# Mutational series of a minibinder against a RadC-like JAB domain-containing protein

Target, a RadC-like JAB domain-containing protein from Actinomycetota (possibly a single domain of it): MFNASLVDIPRPYIDSIDTLVEALGIACLALEHPLHDHTLALITDNQRRGIGLVRDTPLTHHSIHSIVGQCSQFPDAHSLVLVSVRTSSPINPSDIELLHQFTSVVASAGLYILDWVVVGRGGLYCPRSIVGSPDPWSTSAASLY

Starting design, a 63-residue minibinder: SKEVKETVKRLKKHAKKDVKSKDKRSDFLEILDYIENGPMDEDDKLFILVILEVIIRHIVANQ

A model of the two together, with the target as the first chain:
């Protein structure tokens, strides 16, 4: 019953993922039930088209390496949108350090974190906003949280 | 659930105040009722409501 008139879901291999809302629309379709802490990784090509989706345990040093390893299945992989699902508060004090670590691991594999979006109980945030990284979305995401 | 009801009430107020399109406002209010009254468990409802809040802010920012 989710009304498509509110959000046009980008088609895989055809439509670019240009806004945070589009990325969240894809995440909503891919959500595991019953809801639990986990990670979705939207794999995109150099035109931001969705070419793969990986589900994994909550982001850690281990799971980011696992996600990166799975990207080898997608020869056109260029970038990732990481979506962390938390059943508690979205904010975690260690997220800034984790962002640095995840960025390094992903970059060492020749890939790029387009954004890391954390969705939790009652809120959403992007750890990049704390470190002042450029907003990657065609419409500013800053007003959305 | 109290948390779901409070969140739905807040989002309905936001949509009525700030969404200019009648069609989008009506659709958003209808979806909120569906979520509030539907059979999903509490955590699923709350997660979807976070996403709906982001959607309404996007609509308002771009109208």

The site was a largely nonpolar surface formed by target helix residues V21, L24 and C28, strand residues V85, V119 and L124, and loop residues L31 and L35. It was bordered by the target's N-terminal segment, H33, R121 and C-terminal end. Helix 3 of the starting binder lay along this surface, while helix 2 met the N-terminal segment.

All structures and outcomes described here were predicted by computation, and none was checked by experiment. Each trial was built on and compared with the best design up to that point, termed the reference.

## 1. D43I/D44W

In the D43I/D44W variant, the binder's predicted hold on the target was essentially unchanged. In helix 3, I43 packed against target T87, giving up the aspartate's contact with target L35 and salt bridge to R121. Binder W44 kept a hydrogen bond to target H33 and packed against L35 instead of bonding to its backbone. Gains and losses may have cancelled, and the starting design remained the reference.

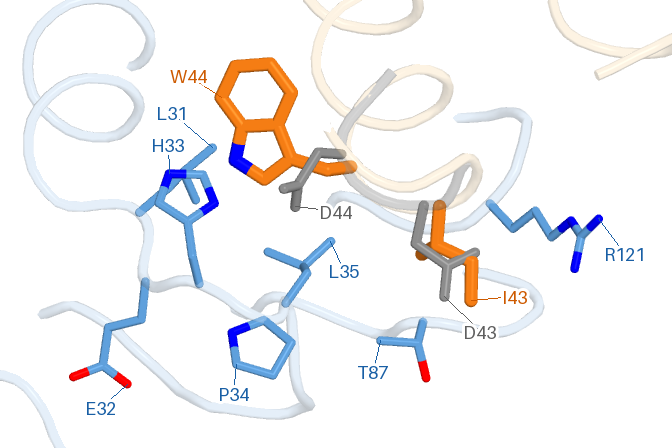
D43I and D44W, with old side chains in gray, new ones in orange and target residues, including H33, L35, T87 and R121, in blue. Each close-up shows one of several predicted models, with close polar atoms joined by dashes; the text counts only contacts that most of the models share.

## 2. D27H/F47M

With D27H/F47M, binding was predicted to be poorer. Binder D27, in helix 2, had hydrogen-bonded to target S5 and touched L6, while F47, in helix 3, had sat among target L31, L35, V85 and V119. The variant could not be placed reliably on the target, and either mutation could have been responsible. Neither was kept.

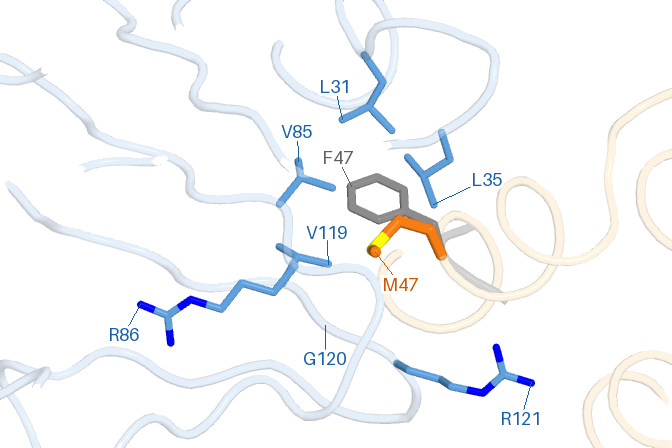
F47M among target L31, L35, V85 and V119.

## 3. D27Y/L52K

The prediction for D27Y/L52K was that it might well bind less tightly than the reference. Besides replacing the aspartate that bonded to target S5, it put a charge in helix 3 where L52 had rested against target F2. Either change could have been unfavorable, but no dependable structure was available to distinguish them. The pair was dropped.

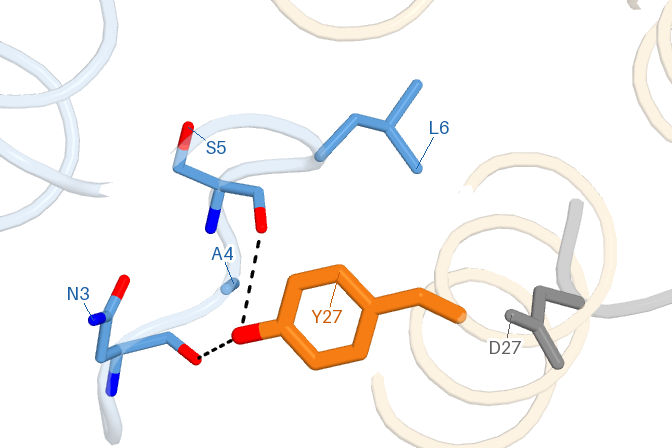
D27Y beside target N3, A4, S5 and L6.

## 4. L46Q/F47L

In the L46Q/F47L variant, the modelled hold on the target was weaker. Binder L46 had only grazed target R121, whereas its helix 3 neighbor F47 had occupied the nonpolar pocket. Loss of the aromatic ring therefore seemed the likelier cause, although the mutations were not separated and the new contacts were uncertain. The reference stood.

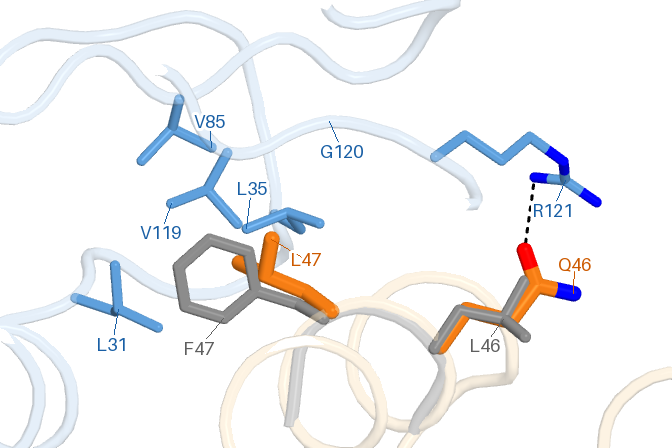
L46Q and F47L with target L31, L35, V85, V119 and R121.

## 5. R57K

With R57K, binding was expected to be comparable. Binder R57, late in helix 3, had packed against target L144 and hydrogen-bonded to its backbone. Lysine preserved a long, positively charged side chain, which may have sufficed, though its placement was unresolved. The mutation was not carried forward.

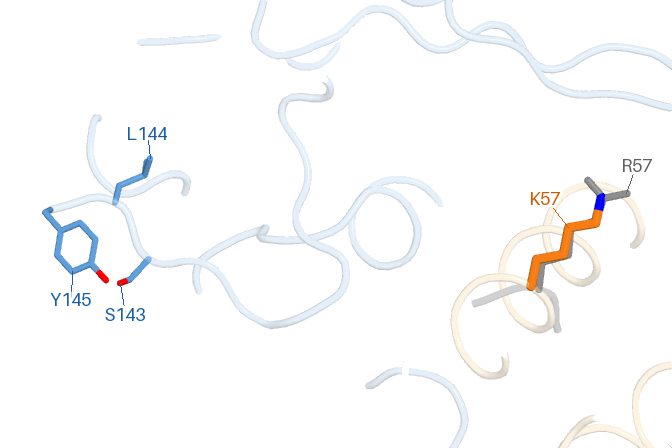
R57K near target S143, L144 and Y145.

## 6. I59R

Taken alone, I59R was predicted to leave binding about as tight as in the reference. Binder I59, near the end of helix 3, had made only glancing contact with target L6, so there was probably little to lose. The arginine could not be positioned with confidence, and isoleucine was retained.

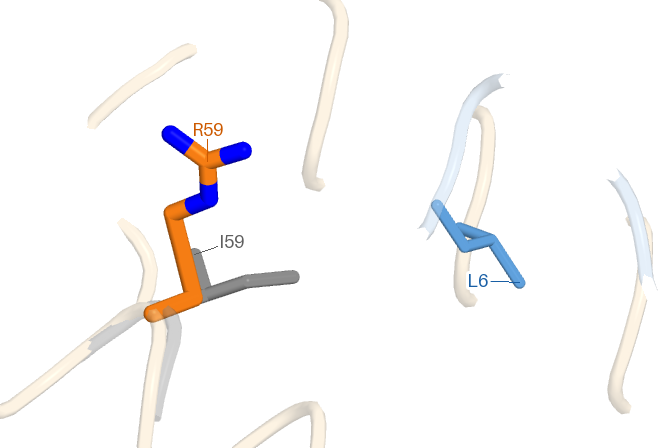
I59R near target L6.

## 7. F28L/I51V

In the F28L/I51V variant, the computed hold on the target was far stronger. In helix 2, L28 kept the contact with target L6 that phenylalanine had made. In helix 3, I51 had packed against target C28, whereas the smaller V51 also reached F2 and L24. Binder F47 gained contact with target C28, and binder V50 with target L124, although binder I31 left target L6 and binder R57 lost its hydrogen bond.

Less bulk may have let helix 3 settle more closely onto the nonpolar surface, but neither mutation was tried alone. This variant became the reference.

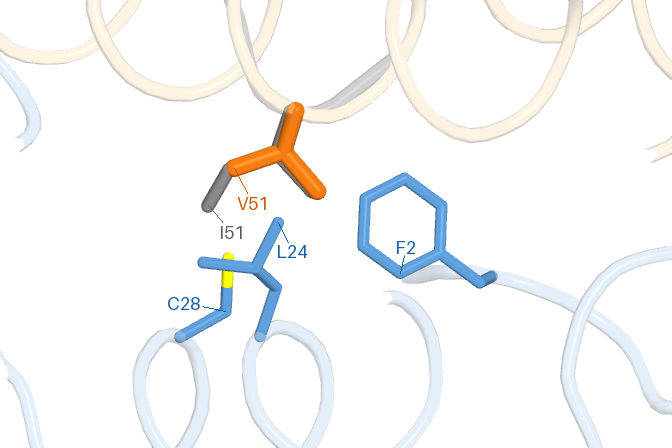
I51V with target F2, L24 and C28.

## 8. D27L/E42F

With D27L/E42F, binding was predicted to be far poorer. In the reference, binder D27 hydrogen-bonded to target N3 and S5, and E42 in helix 3 formed a salt bridge with target R121. No reliable complex emerged, but neither nonpolar replacement could have supplied those interactions, which plausibly explained the loss. Both were discarded.

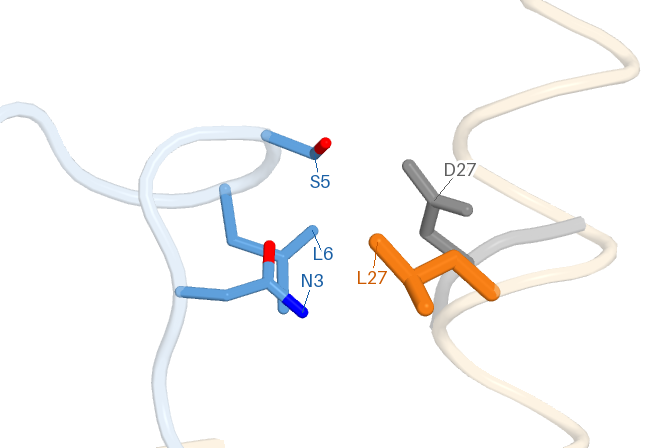
D27L beside target N3, S5 and L6.

## 9. D44H

On its own, D44H was predicted to give far tighter binding than the reference. Like the aspartate, this helix 3 histidine hydrogen-bonded to target H33, but it also packed against H33 and L31. Nearby, binder D41 gained contact with target P34, and binder D43 with target T87. A compact ring able both to pack and to hydrogen-bond probably suited this rim of the nonpolar surface. D44H joined F28L/I51V in the reference.

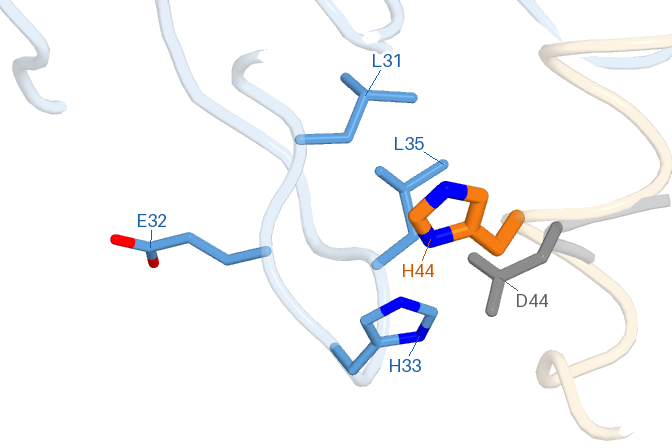
D44H with target L31, E32, H33 and L35.

## 10. E53N

In the E53N variant, the predicted hold on the target was weaker. Binder E53, in helix 3, had only brushed target Y145, and asparagine made no persistent contact. Farther along the helix, R57 lost its packing against target L144, and H58 against target T139. The effect may thus have been indirect, since the contacts at position 53 explained little. Glutamate was retained.

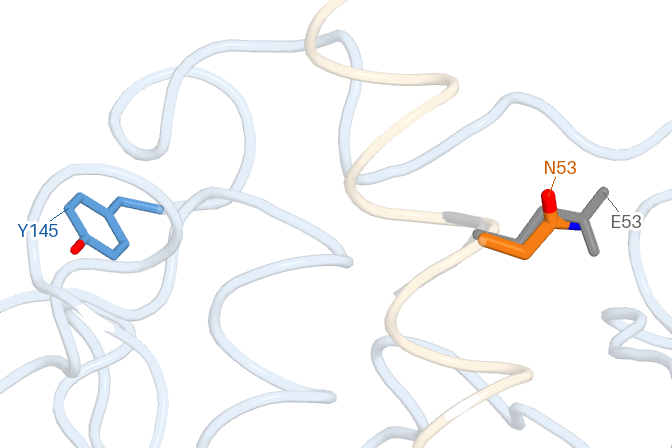
E53N near target Y145.

## 11. I48L/L52T

With I48L/L52T, binding was expected to be better. In helix 3, I48 had packed against target M1 and F2, whereas L48 met target M1 and C28. Binder T52 only skimmed target F2, against which leucine had packed. The different branching at position 48 may have improved the fit enough to outweigh that loss, although the contributions were not isolated. Both mutations entered the reference.

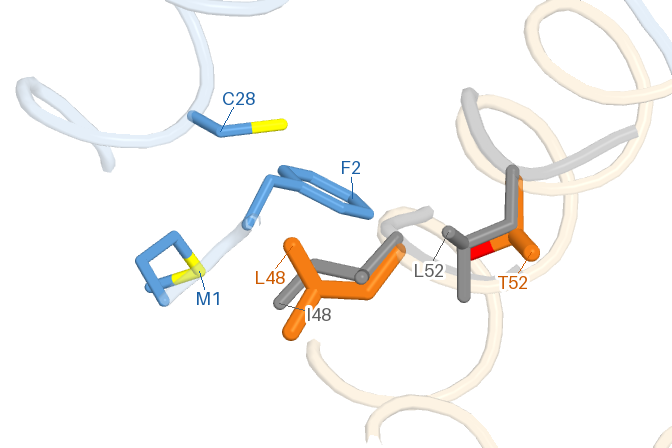
I48L and L52T with target M1, F2 and C28.

## 12. F47A

Taken alone, F47A yielded a variant predicted to bind far less tightly than the reference. The binder's phenyl ring had contacted target C28, L31, L35, V85 and V119. A methyl group presumably left most of that pocket empty, and no trustworthy binding arrangement was obtained. F47 was kept.

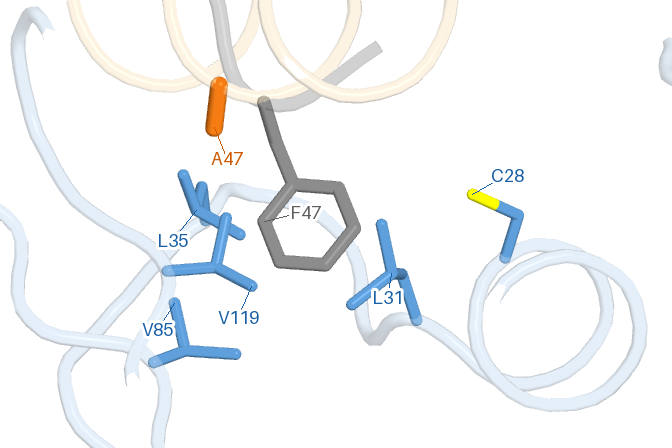
F47A among target C28, L31, L35, V85 and V119.

## 13. L46W/I55M

In the L46W/I55M variant, the modelled hold on the target was weaker. In helix 3, W46 stayed against target R121 and added G122, while M55 kept target F2 and V7 but exchanged V21 for L6. Binder E42 and D43 both lost their salt bridges to target R121. Those losses, or the departure from V21, may have outweighed new contacts from binder K24 and D27 to the target's N-terminal segment. The pair was not adopted.

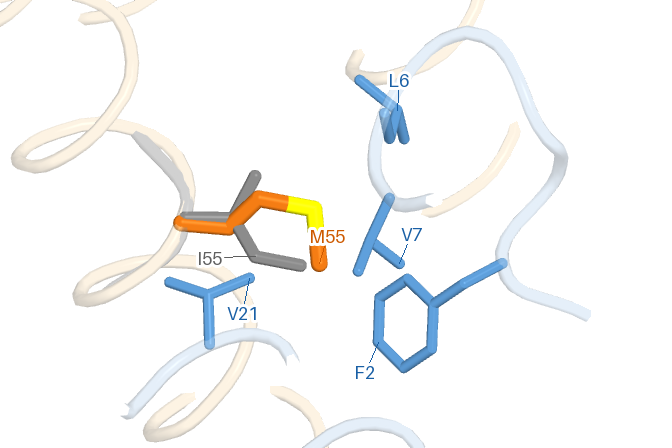
I55M with target F2, L6, V7 and V21.

## 14. V50Y

With V50Y, binding was computed to be far poorer. Binder V50, in the middle of helix 3, had lain against target V119, G122, G123 and L124. Glycines allow a close approach to the backbone, which probably left no room for a tyrosine ring. The variant had no well-defined placement and was set aside.

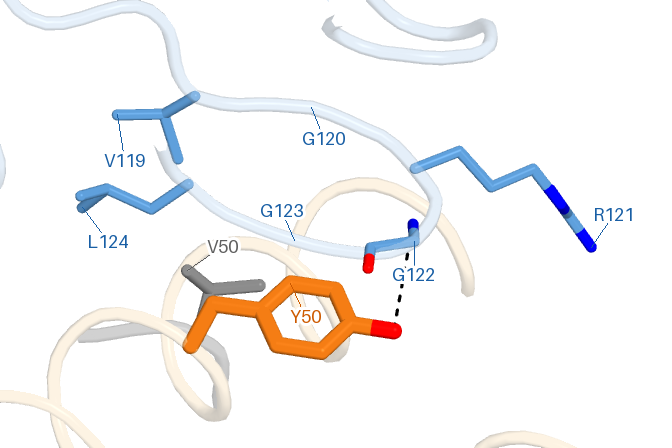
V50Y against the target segment from V119 to L124.

## 15. D27Q/M40Y

The prediction for D27Q/M40Y was that it might well bind less tightly than the reference. Binder Q27 hydrogen-bonded to target N3 and S5 and still touched L6. In a binder loop, M40 had scarcely reached target H33, whereas Y40 packed against target M1. Binder I31 shifted from target M1 to L6. Because contacts were mostly kept or added, they did not readily explain the decline. The reference was retained.

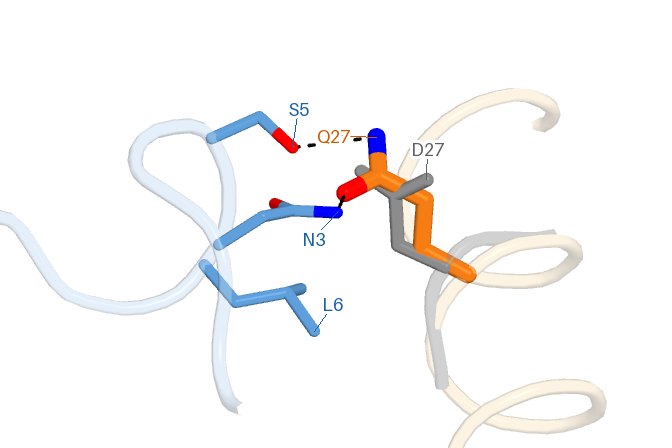
D27Q beside target N3, S5 and L6.

## 16. F47Y

In the F47Y variant, the predicted hold on the target was far weaker. Tyrosine still sat among target L31, L35, V85 and V119 but no longer touched C28. Binder L48 also lost target C28, and binder V51 lost target L24. The added hydroxyl was probably costly to bury and may have eased helix 3 off the surface. The mutation was discarded.

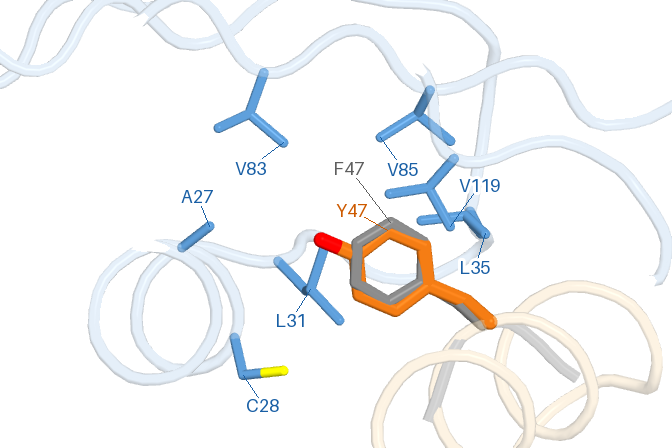
F47Y among target residues including C28, L31, L35, V85 and V119.

## 17. L46D/A61V

With L46D/A61V, binding was expected to be comparable. Binder D46 packed against target R121 as leucine had, without forming a salt bridge, and binder E42 lost its own bridge to that arginine. At the end of helix 3, A61 had packed against target A141, whereas V61 lightly touched A141, A142 and L144. These peripheral positions appeared tolerant, but neither mutation was kept.

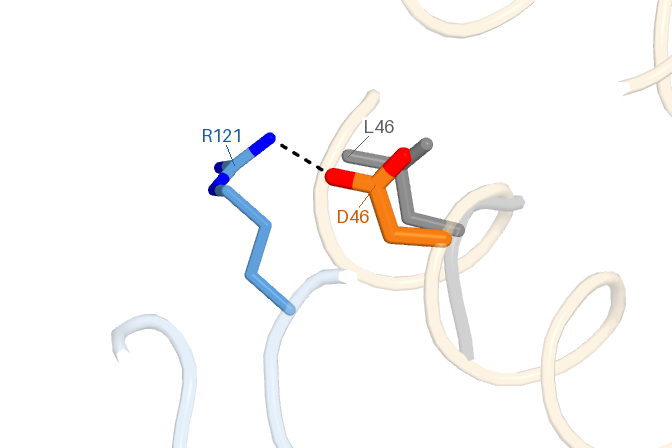
L46D beside target R121.

## 18. N62G

On its own, N62G was predicted to leave binding about as tight as in the reference. Binder N62, at the tip of helix 3, had made marginal contact with target T139, and glycine made none that lasted. The side chain probably contributed little, and the reference was unchanged.

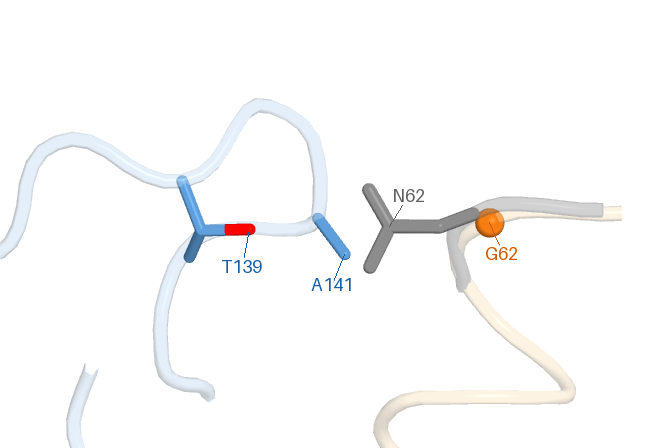
N62G near target T139 and A141.

## Final design

The best design overall was the variant from trial 11: SKEVKETVKRLKKHAKKDVKSKDKRSDLLEILDYIENGPMDEDHKLFLLVVTEVIIRHIVANQ

It carried F28L/D44H/I48L/I51V/L52T and was predicted to bind far better than the starting design, with a confidently modelled interface.

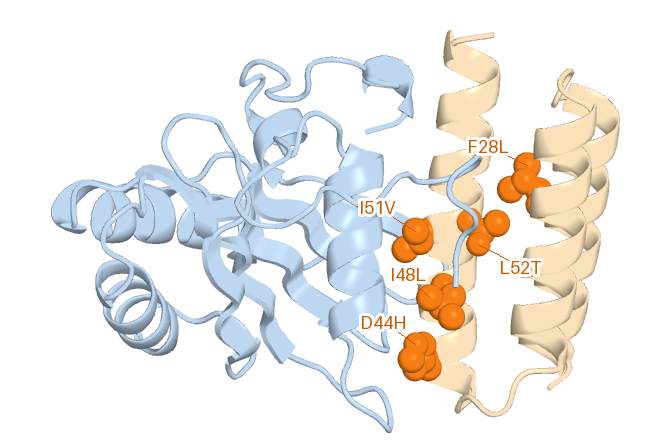
The final complex, with the target in pale blue, the binder in pale orange and side chains that differ from the start as orange spheres.

## What the target wants from a binder

The predictions favored a closely fitted nonpolar face on binder helix 3. Its clearest requirements were phenylalanine at position 47, in the pocket of target C28, L31, L35, V85 and V119, and a compact residue such as valine at 50, against target G122 and G123. Binder L48, V51, V54 and I55 extended this face over target F2, V21, L24 and C28. Larger was not necessarily better, since V51 was favored together with L28, and L48 together with T52.

At the rim, the predictions strongly preferred histidine to aspartate at binder position 44, where packing against target L31 persisted in the final complex. They also favored glutamate over asparagine at 53. The best design kept acidic E3, E42 and D43 around target R121, and D27 beside target S5. Every variant that replaced D27 fared worse, though each carried a second mutation. Binder positions 57, 59, 61 and 62 tolerated the substitutions tried without benefit.

The changes that the predictions most clearly disfavored on their own were removing the ring at binder position 47, adding a hydroxyl to it, and placing a bulky aromatic side chain at position 50.